The target is UDP-N-acetylglucosamine pyrophosphorylase from Bacillota, or possibly one domain of it.

Target sequence: MDKRTDPIGIGDLFADIPELFLPLFDGAEYPWEILPRIKDLTARLAAGGIDGYTLLRPGVLVGRDVMIAATATIEGTAVIGHGTVLRPGAYLRGGVLIGSGCVIGNSTELKNCLIMDGAQVPHYNYVGDSVLGRKAHMGAGAVCSNLKSDGKNVVVRGTRNYETGLRKVGAFLGDGADIGCGCVLSPGTVVGCGTSVYPLTHLRGVIPPGCIVKRPDNIVKRK

The site centers on a loop running from the target's R64 to A72, which offers both greasy side chains and exposed backbone. Around it lie the strand residues T54, L55, L56 and V62, and another loop carrying V85, L86 and R87.

The binder is a helical miniprotein of 63 residues, starting as: SRAEEQDRNLMVILERVRTDPGFLLNQLLQIQRPGAEERIMEFYDLSRENVRELARFVRRLMQ

Modelled complex:
């Protein structure tokens, strides 16, 4: 049978979702469906508390061994998993759910996003209205653009167009995706699990798993 | 010098604690755990004496 279904379902991108984040995915088929739910879950978790987490201030929970640089700023709500580090100049702008063992690096800005365990956004990244899978990595200066220049709702472009119904949608990086330095991911970009992208690449639409993206028009399967 | 930088880093942290009292609470409540002092020293670039001064300061705030 024809297998041209785009590999952009939640199970295609995220194999091992932490229990804490599972409520985001109830009834969801596609990853952008969780974006409107992030702020509410973050606020509920911070208000209700989590065993083993410390309330840093109203709206902000941090796990064991979380390290926050003196020049990092947290606005609004956040839940930050065990062992995650926020380096100098990191800037969290509300509705930020971060798993365990992550690196939120120098001058990286996060907003309305889910960063799953072990993911790294270590240098001057922007991640807004996005979901990063386990151990996803964004190279220095890579950006998840989240708003179309015409202000219209974001469309995810695969083998067909998927209407998200949302004006702000960044990127969805499957588990282990590795985005090269200086890449720009257009609104609604989906990168499949384990795919690597060369530096200074502009991407849009659906990128299959297990690939090397050398240029937007040159995508090769890993062996 | 490194020592002067470390003292300046302590001052930045103390000022942050004054304006955001929950800052560092997570780390400082756990400072007696194995390895915590060293992690704080490394992450914030503080001398061991800086970290002990900070811990004393925070304990006074908690009384």
């Amino acid at each position: 049978m024809d297998k041209r279904t785009d590999p952009i379902g939640i199970g295609d991108l995220f194999a091992d979702i932490p229990e804490l984040f599972l409520p985001l995915f109830d009834g969801a088929e596609y990853p952008w469906e969780i974006l409107p739910r992030i702020k509410d879950l973050t606020a509920r978790l911070a208000a209700g508390g989590i065993d083993g987490y410390t309330l840093l201030r109203p709206g902000v929970l941090v796990g064991r061994d979380v390290m926050i640089a003196a020049t990092a700023t947290i606005e609004g709500t956040a839940v930050i998993g065990h062992g995650t580090v926020l380096r100098p100049g990191a800037y969290l702008r509300g509705g930020v759910l971060i798993g365990s063992g992550c690196v939120i690096g120098n001058s990286t800005e996060l907003k309305n996003c889910l960063i799953m365990d072990g993911a790294q956004v270590p240098h001057y990244n922007y991640v807004g209205d996005s979901v990063l899978g386990r151990k996803a990595h964004m190279g220095a200066g890579a950006v998840c653009s989240n708003l179309k220049s015409d202000g219209k709702n974001v469309v995810v472009r695969g083998t067909r167009n998927y209407e998200t119904g949302l004006r702000k949608v960044g990127a969805f990086l499957g588990d282990g995706a590795d985005i090269g330095c200086g890449c720009v991911l257009s609104p609604g970009t989906v990168v499949g699990c384990g795919t690597s992208v060369y530096p200074l690449t502009h991407l849009r639409g659906v990128i299959p798993p297990g690939c090397i993206v050398k240029r937007p028009d040159n995508i090769v399967k890993r062996k | 010098s490194r020592a002067e930088e470390q003292d300046r880093n302590l001052m930045v942290i103390l000022e942050r604690v004054r304006t955001d009292p929950g800052f560092l609470l997570n780390q400082l409540l756990q400072i007696q755990r194995p390895g915590a002092e060293e992690r704080i020293m490394e992450f914030y670039d503080l001398s061991r004496e800086n970290v002990r001064e900070l811990a004393r300061f925070v304990r006074r705030l908690m009384q």

Its R16, on helix 1, hydrogen-bonds to the backbone of the target's A70 and A72. Helix 2 brings F23, N26 and Q27 to the site, and helix 3 adds R39, F43 and Y44. Every structure and outcome here comes from computer prediction, with nothing measured in a lab. Each round alters the incumbent, the best design so far, and is compared with it. All replacements are in the binder.

## Round 1: Tyrosine at 43

What does F43Y do? It is predicted to destabilize the complex. The original phenylalanine lies against the target's M67, I68, A69 and V85, a largely nonpolar patch where an added hydroxyl may be awkward to bury. The variant cannot be placed reliably, so its own contacts are unknown.

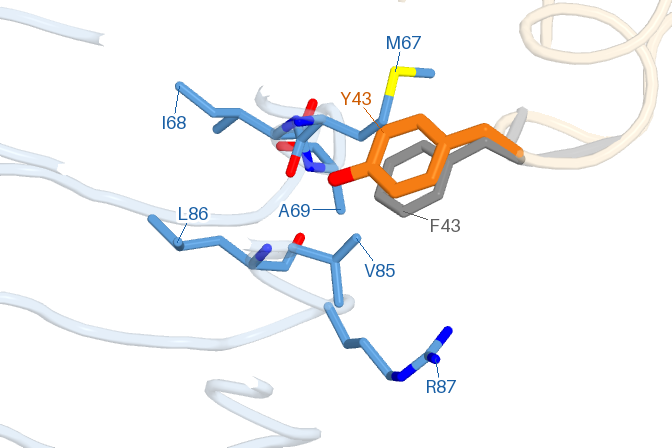
F43Y near the target's M67, I68, A69 and V85, with the old side chain gray, the new one orange and target residues blue. The close-ups each come from a single predicted structure, whose polar contacts are dashed; some don't hold up in repeat predictions, and the text doesn't count them.

## Round 2: Glutamate at 43

How about a charge, with F43E? Predicted binding is much weaker. No dependable pose emerges, but glutamate probably gives up the ring's hydrophobic contact while bringing a carboxylate to a greasy surface.

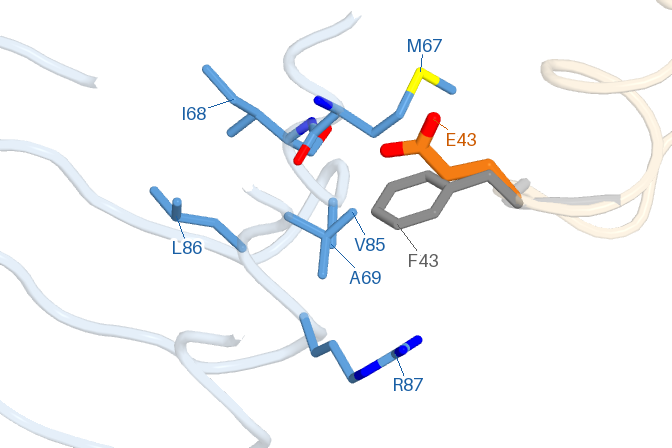
F43E laid onto the incumbent's pose, beside the target's M67, A69, V85 and R87.

## Round 3: Tryptophan at 43

Is there room for F43W? The replacement is expected to hurt badly, and leaves the binder's position uncertain. Tryptophan is aromatic too, so the patch around the target's M67 and V85 seems to care about size and shape as well.

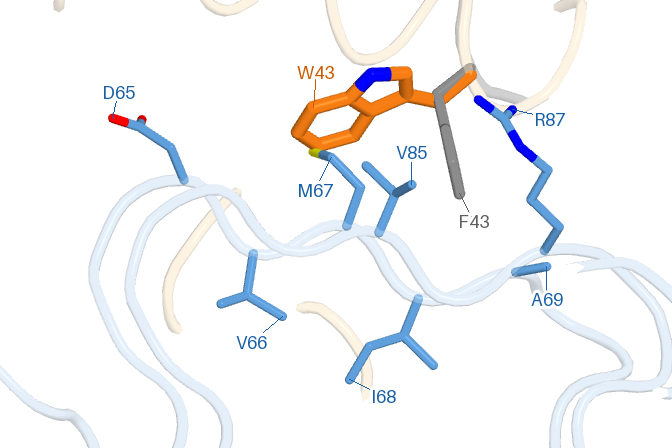
F43W laid onto the incumbent's pose, near the target's M67, I68, A69 and V85.

## Round 4: Positions 16 and 44

What happens with R16L/Y44F? The pair is predicted to diminish binding sharply, and yields no trustworthy structure. Leucine cannot make the arginine's hydrogen bonds to the target's A70 and A72. Phenylalanine lacks the hydroxyl that lets Y44 bond to the backbone of the target's I68. Either loss could be responsible.

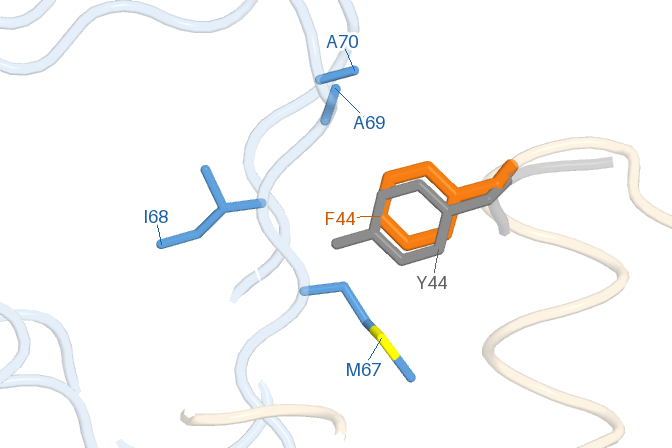
Y44F beside the target's M67, I68, A69 and A70.

## Round 5: Positions 13 and 44

And I13L/Y44M? This combination is predicted to be very damaging. The binder's I13 only grazes the target's A70, whereas Y44 rests on I68 and A69 besides making its hydrogen bond. That makes methionine the likelier culprit, though the replacements are not separated and the pose is unresolved.

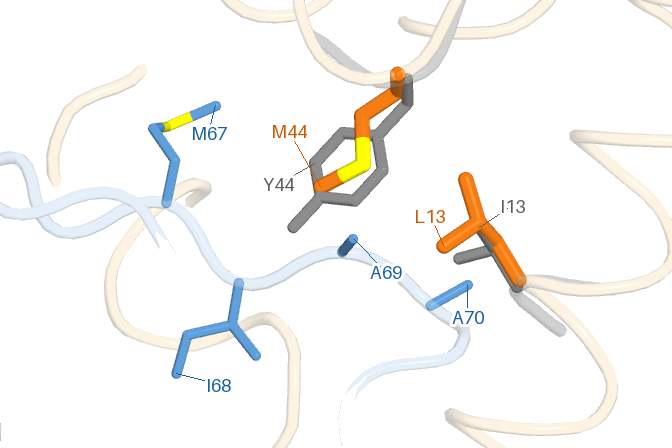
Y44M and I13L with the target's M67, I68, A69 and A70.

## Round 6: Isoleucine at 44

Can Y44I stand in for the tyrosine? Predicted binding falls steeply, and this time one replacement is responsible. No convincing arrangement is found, but a short, branched hydrocarbon can supply neither a flat ring nor a hydrogen bond to the target's I68.

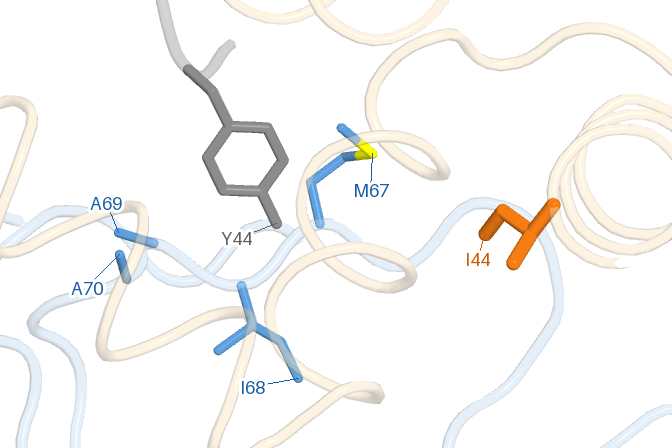
Y44I laid onto the incumbent's pose, near the target's M67 through A70.

## Round 7: Positions 30 and 43

Does Q30F/F43Y work as a pair? It is expected to hurt. The binder's Q30 only brushes the target's R64 and D65, and the variant's contacts cannot be read with confidence. F43Y was already unfavorable alone, and the new ring at 30 does not rescue it.

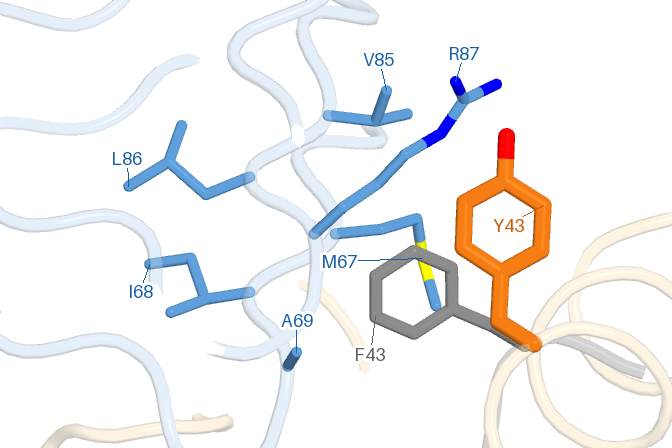
F43Y with the target's M67, I68, A69, V85, L86 and R87.

## Round 8: Phenylalanine at 40

What comes of I40F? It is predicted to stabilize the complex, and joins the incumbent. Isoleucine on helix 3 scarcely reached the target's M67, while phenylalanine settles against it. Methionine's flexible, sulfur-containing chain is a good partner for an aromatic ring, which plausibly explains the gain.

Helix 2 shifts its contacts too. The binder's F23 trades the target's A69 and A70 for L56 and I74, its L24 picks up A70, and its N26 leaves V62.

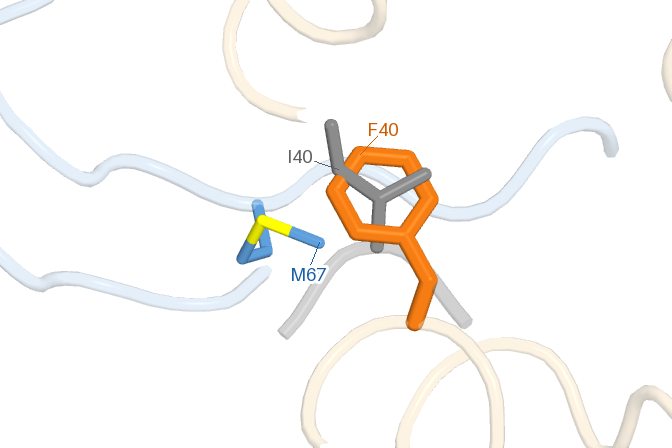
I40F beside the target's M67.

## Round 9: Glutamate at 27

How does Q27E fare? It is predicted to destabilize the complex severely. In the incumbent, the glutamine leans on the target's I68. Glutamate has nearly the same shape, so its charge may be unwelcome beside that nonpolar side chain and near the target's D65. Without a reliable pose, this remains an inference.

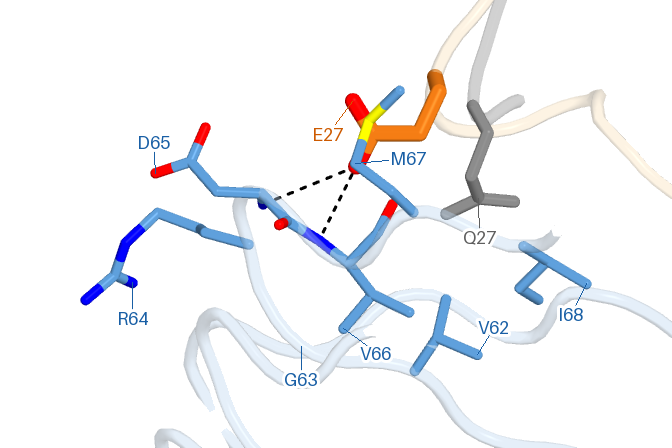
Q27E alongside the target's V62 through I68.

## Round 10: Proline at 27

What about Q27P? It is predicted to be tolerated, with essentially no change, so the incumbent stays. Proline keeps the contact with the target's I68 and adds L56. Although it often strains helices, its compact, uncharged ring seems to fit here, suggesting that the glutamine's amide is dispensable.

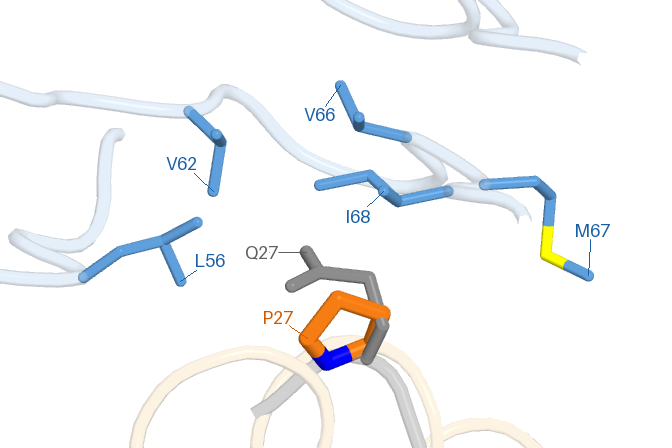
Q27P near the target's L56, V66, M67 and I68.

## Round 11: Positions 12 and 44

Does the site accept V12W/Y44W? Predicted binding is far weaker, with no well-defined complex. The binder's V12 sits at the fringe, by the target's A70 and T71, while Y44 touches M67 and A69 and bonds to the I68 backbone. Either bulky indole might get in the way.

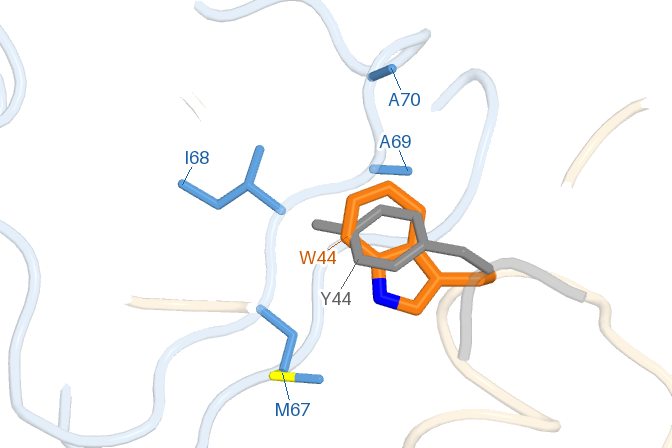
Y44W next to the target's M67, I68, A69 and A70.

## Round 12: Positions 23 and 57

What is the effect of F23Y/F57E? It is predicted to boost binding greatly, and both replacements enter the incumbent. F23 lay against the target's L56, I68 and I74. Tyrosine instead covers I68, A69 and A70 and hydrogen-bonds to the backbone of I68 and A70, giving the exposed loop a polar partner.

The binder's L25 now meets the target's T54 and L56, and its R16 rests on A70. In exchange, the binder loses the L24 contact with A70, the Q27 packing against I68 and the Q30 bond to the V66 backbone.

Position 57, on helix 4, makes no lasting target contact before or after. Tyrosine is thus the more obvious explanation, but neither replacement is tested alone.

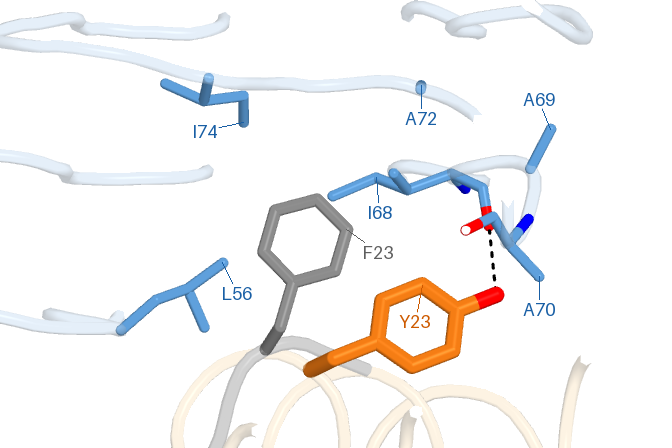
F23Y among the target's L56, I68, A69, A70, A72 and I74.

## Round 13: Positions 12 and 44 again

How does V12A/Y44R compare? The pair is expected to hurt a great deal, and the binder finds no clear placement. V12 is still peripheral, while Y44 now lies on the target's M67 and I68 and keeps its backbone bond. Arginine can donate hydrogen bonds, but a flexible, charged chain is probably a poor substitute for that ring.

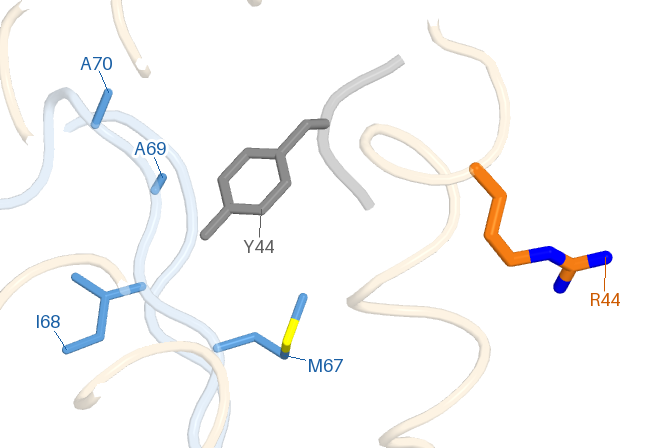
Y44R laid onto the incumbent's pose, by the target's M67 through A70.

## Round 14: Phenylalanine at 30

What does Q30F do alone? It is predicted to be highly damaging. In this incumbent, Q30 hydrogen-bonds to the backbone of the target's D65 and lies along D65, V66 and M67. Phenylalanine holds none of these contacts, which likely accounts for the drop. The binder's R39 gains a salt bridge to D65, too little to compensate, and its R16 loses its packing against A70.

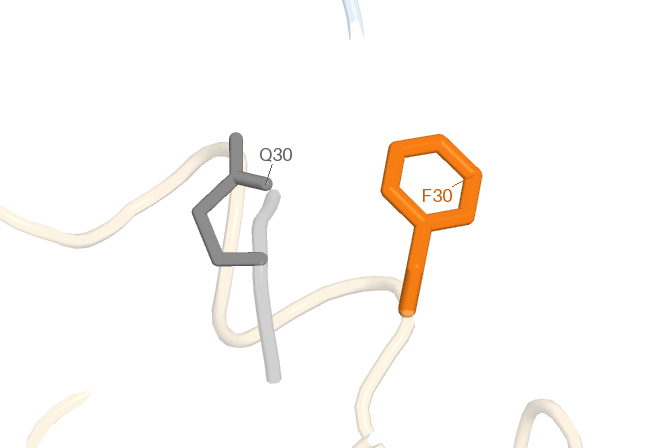
Q30F with the old binder laid onto the new pose, and no target residue near enough to draw.

## Round 15: Revisiting 43

Does F43Y behave differently in this background? Predicted binding is again weaker. Tyrosine hydrogen-bonds to the backbone of the target's M67 and L86 and still touches M67 and V85, but gives up phenylalanine's contacts with A69 and R87. The binder's R16 also stops resting on A70. The new bonds apparently do not repay the lost packing and the cost of taking a hydroxyl out of water.

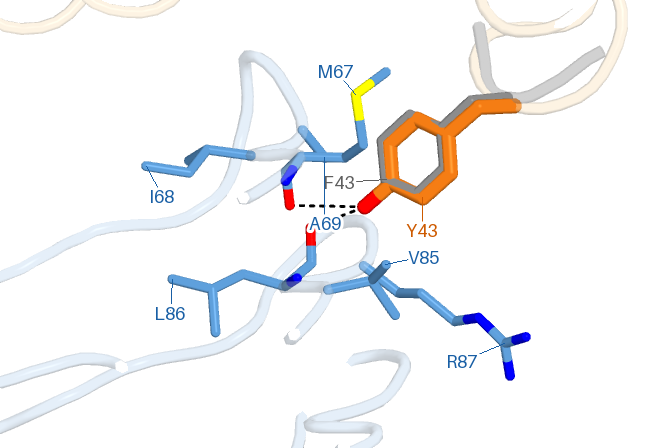
F43Y near the target's M67, A69, V85, L86 and R87.

## Round 16: Positions 27 and 44

Where does Q27R/Y44A lead? It is predicted to diminish binding substantially, and no credible pose results. Q27 now only skims the target's I68, while alanine at 44 removes both the ring against M67 and the bond to I68. That loss could suffice, though the arginine may contribute.

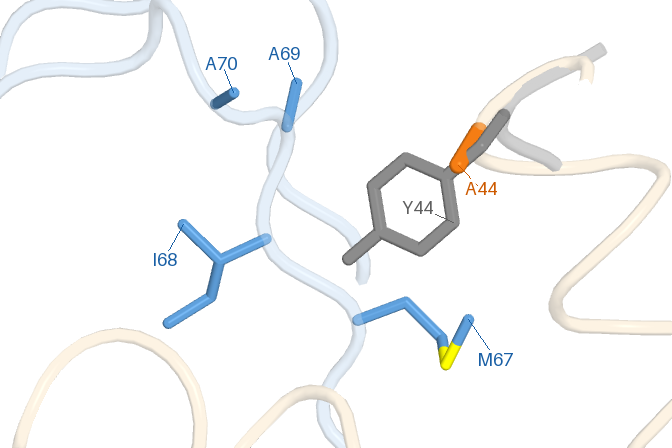
Y44A laid onto the incumbent's pose, near the target's M67 through A70.

## Round 17: Tryptophan at 44

What if Y44W comes by itself? It is predicted to destabilize the complex strongly, leaving the geometry uncertain. Tryptophan has a ring and a hydrogen-bond donor, but is wider and holds that donor elsewhere. It probably cannot both fit against the target's M67 and reach the I68 backbone.

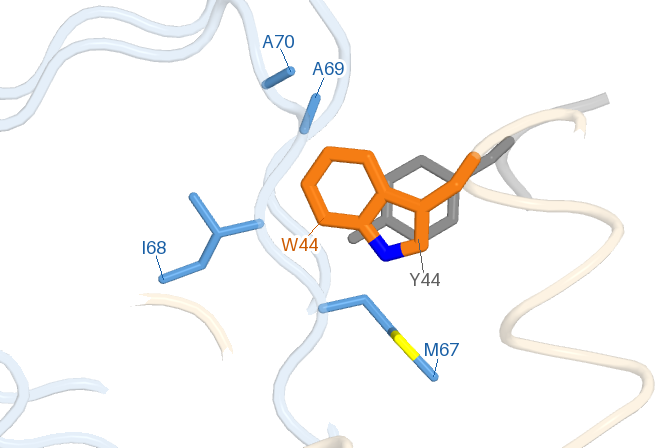
Y44W with the target's M67, I68, A69 and A70.

## Round 18: Positions 27 and 30

How does Q27Y/Q30I turn out? Predicted binding is much weaker. Tyrosine at 27 finds no stable contact. Isoleucine at 30 retains the target's M67 but loses D65 and V66, including the backbone hydrogen bond. The binder's R33 and R39 both gain interactions with D65, without making up the difference. The result echoes Q30F, though blame cannot be assigned to one replacement.

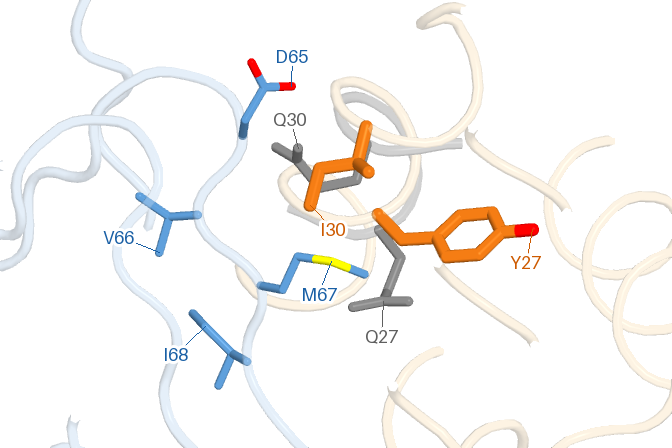
Q30I and Q27Y near the target's D65, V66, M67 and I68.

## What this target wants

The best design comes from round 12 and carries F23Y/I40F/F57E. Its interface is modelled with confidence, and its predicted binding is far stronger than the starting design's.

Final sequence: SRAEEQDRNLMVILERVRTDPGYLLNQLLQIQRPGAEERFMEFYDLSRENVRELAREVRRLMQ

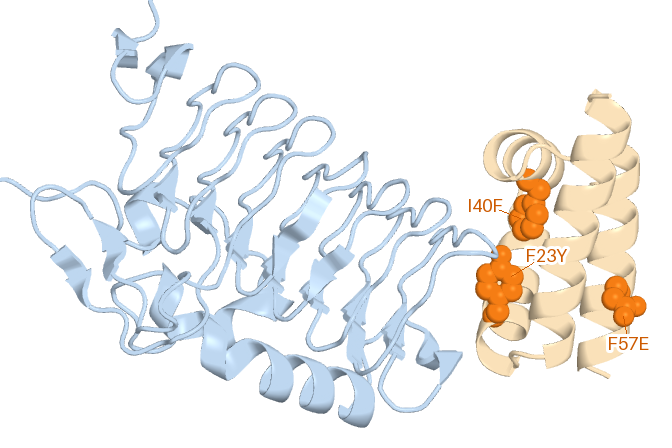
The final complex, with the target pale blue, the binder pale orange and side chains that differ from the start as orange spheres.

The predictions favor a binder that covers the target's R64 to A72 loop with aromatic rings while hydrogen-bonding to its backbone. On the binder, that means phenylalanine at 40 against the target's M67, phenylalanine at 43 across M67, A69, V85 and R87, and tyrosine at 44 bonded to I68. Tyrosine at 23, favored together with F57E, bonds to I68 and A70.

The binder's R16 and Q30 hold the two ends of the loop through backbone hydrogen bonds, with N26 adding one to the target's V66. Leucines at 25 and 29 supply nonpolar contact with the strand around the target's T54.

The predictions argue against replacing the binder's Y44, against tyrosine, tryptophan or glutamate at 43, against glutamate at 27, and against trading Q30 for a hydrophobic residue. A hydroxyl or a bigger ring appears to pay only where the local geometry has a place for it.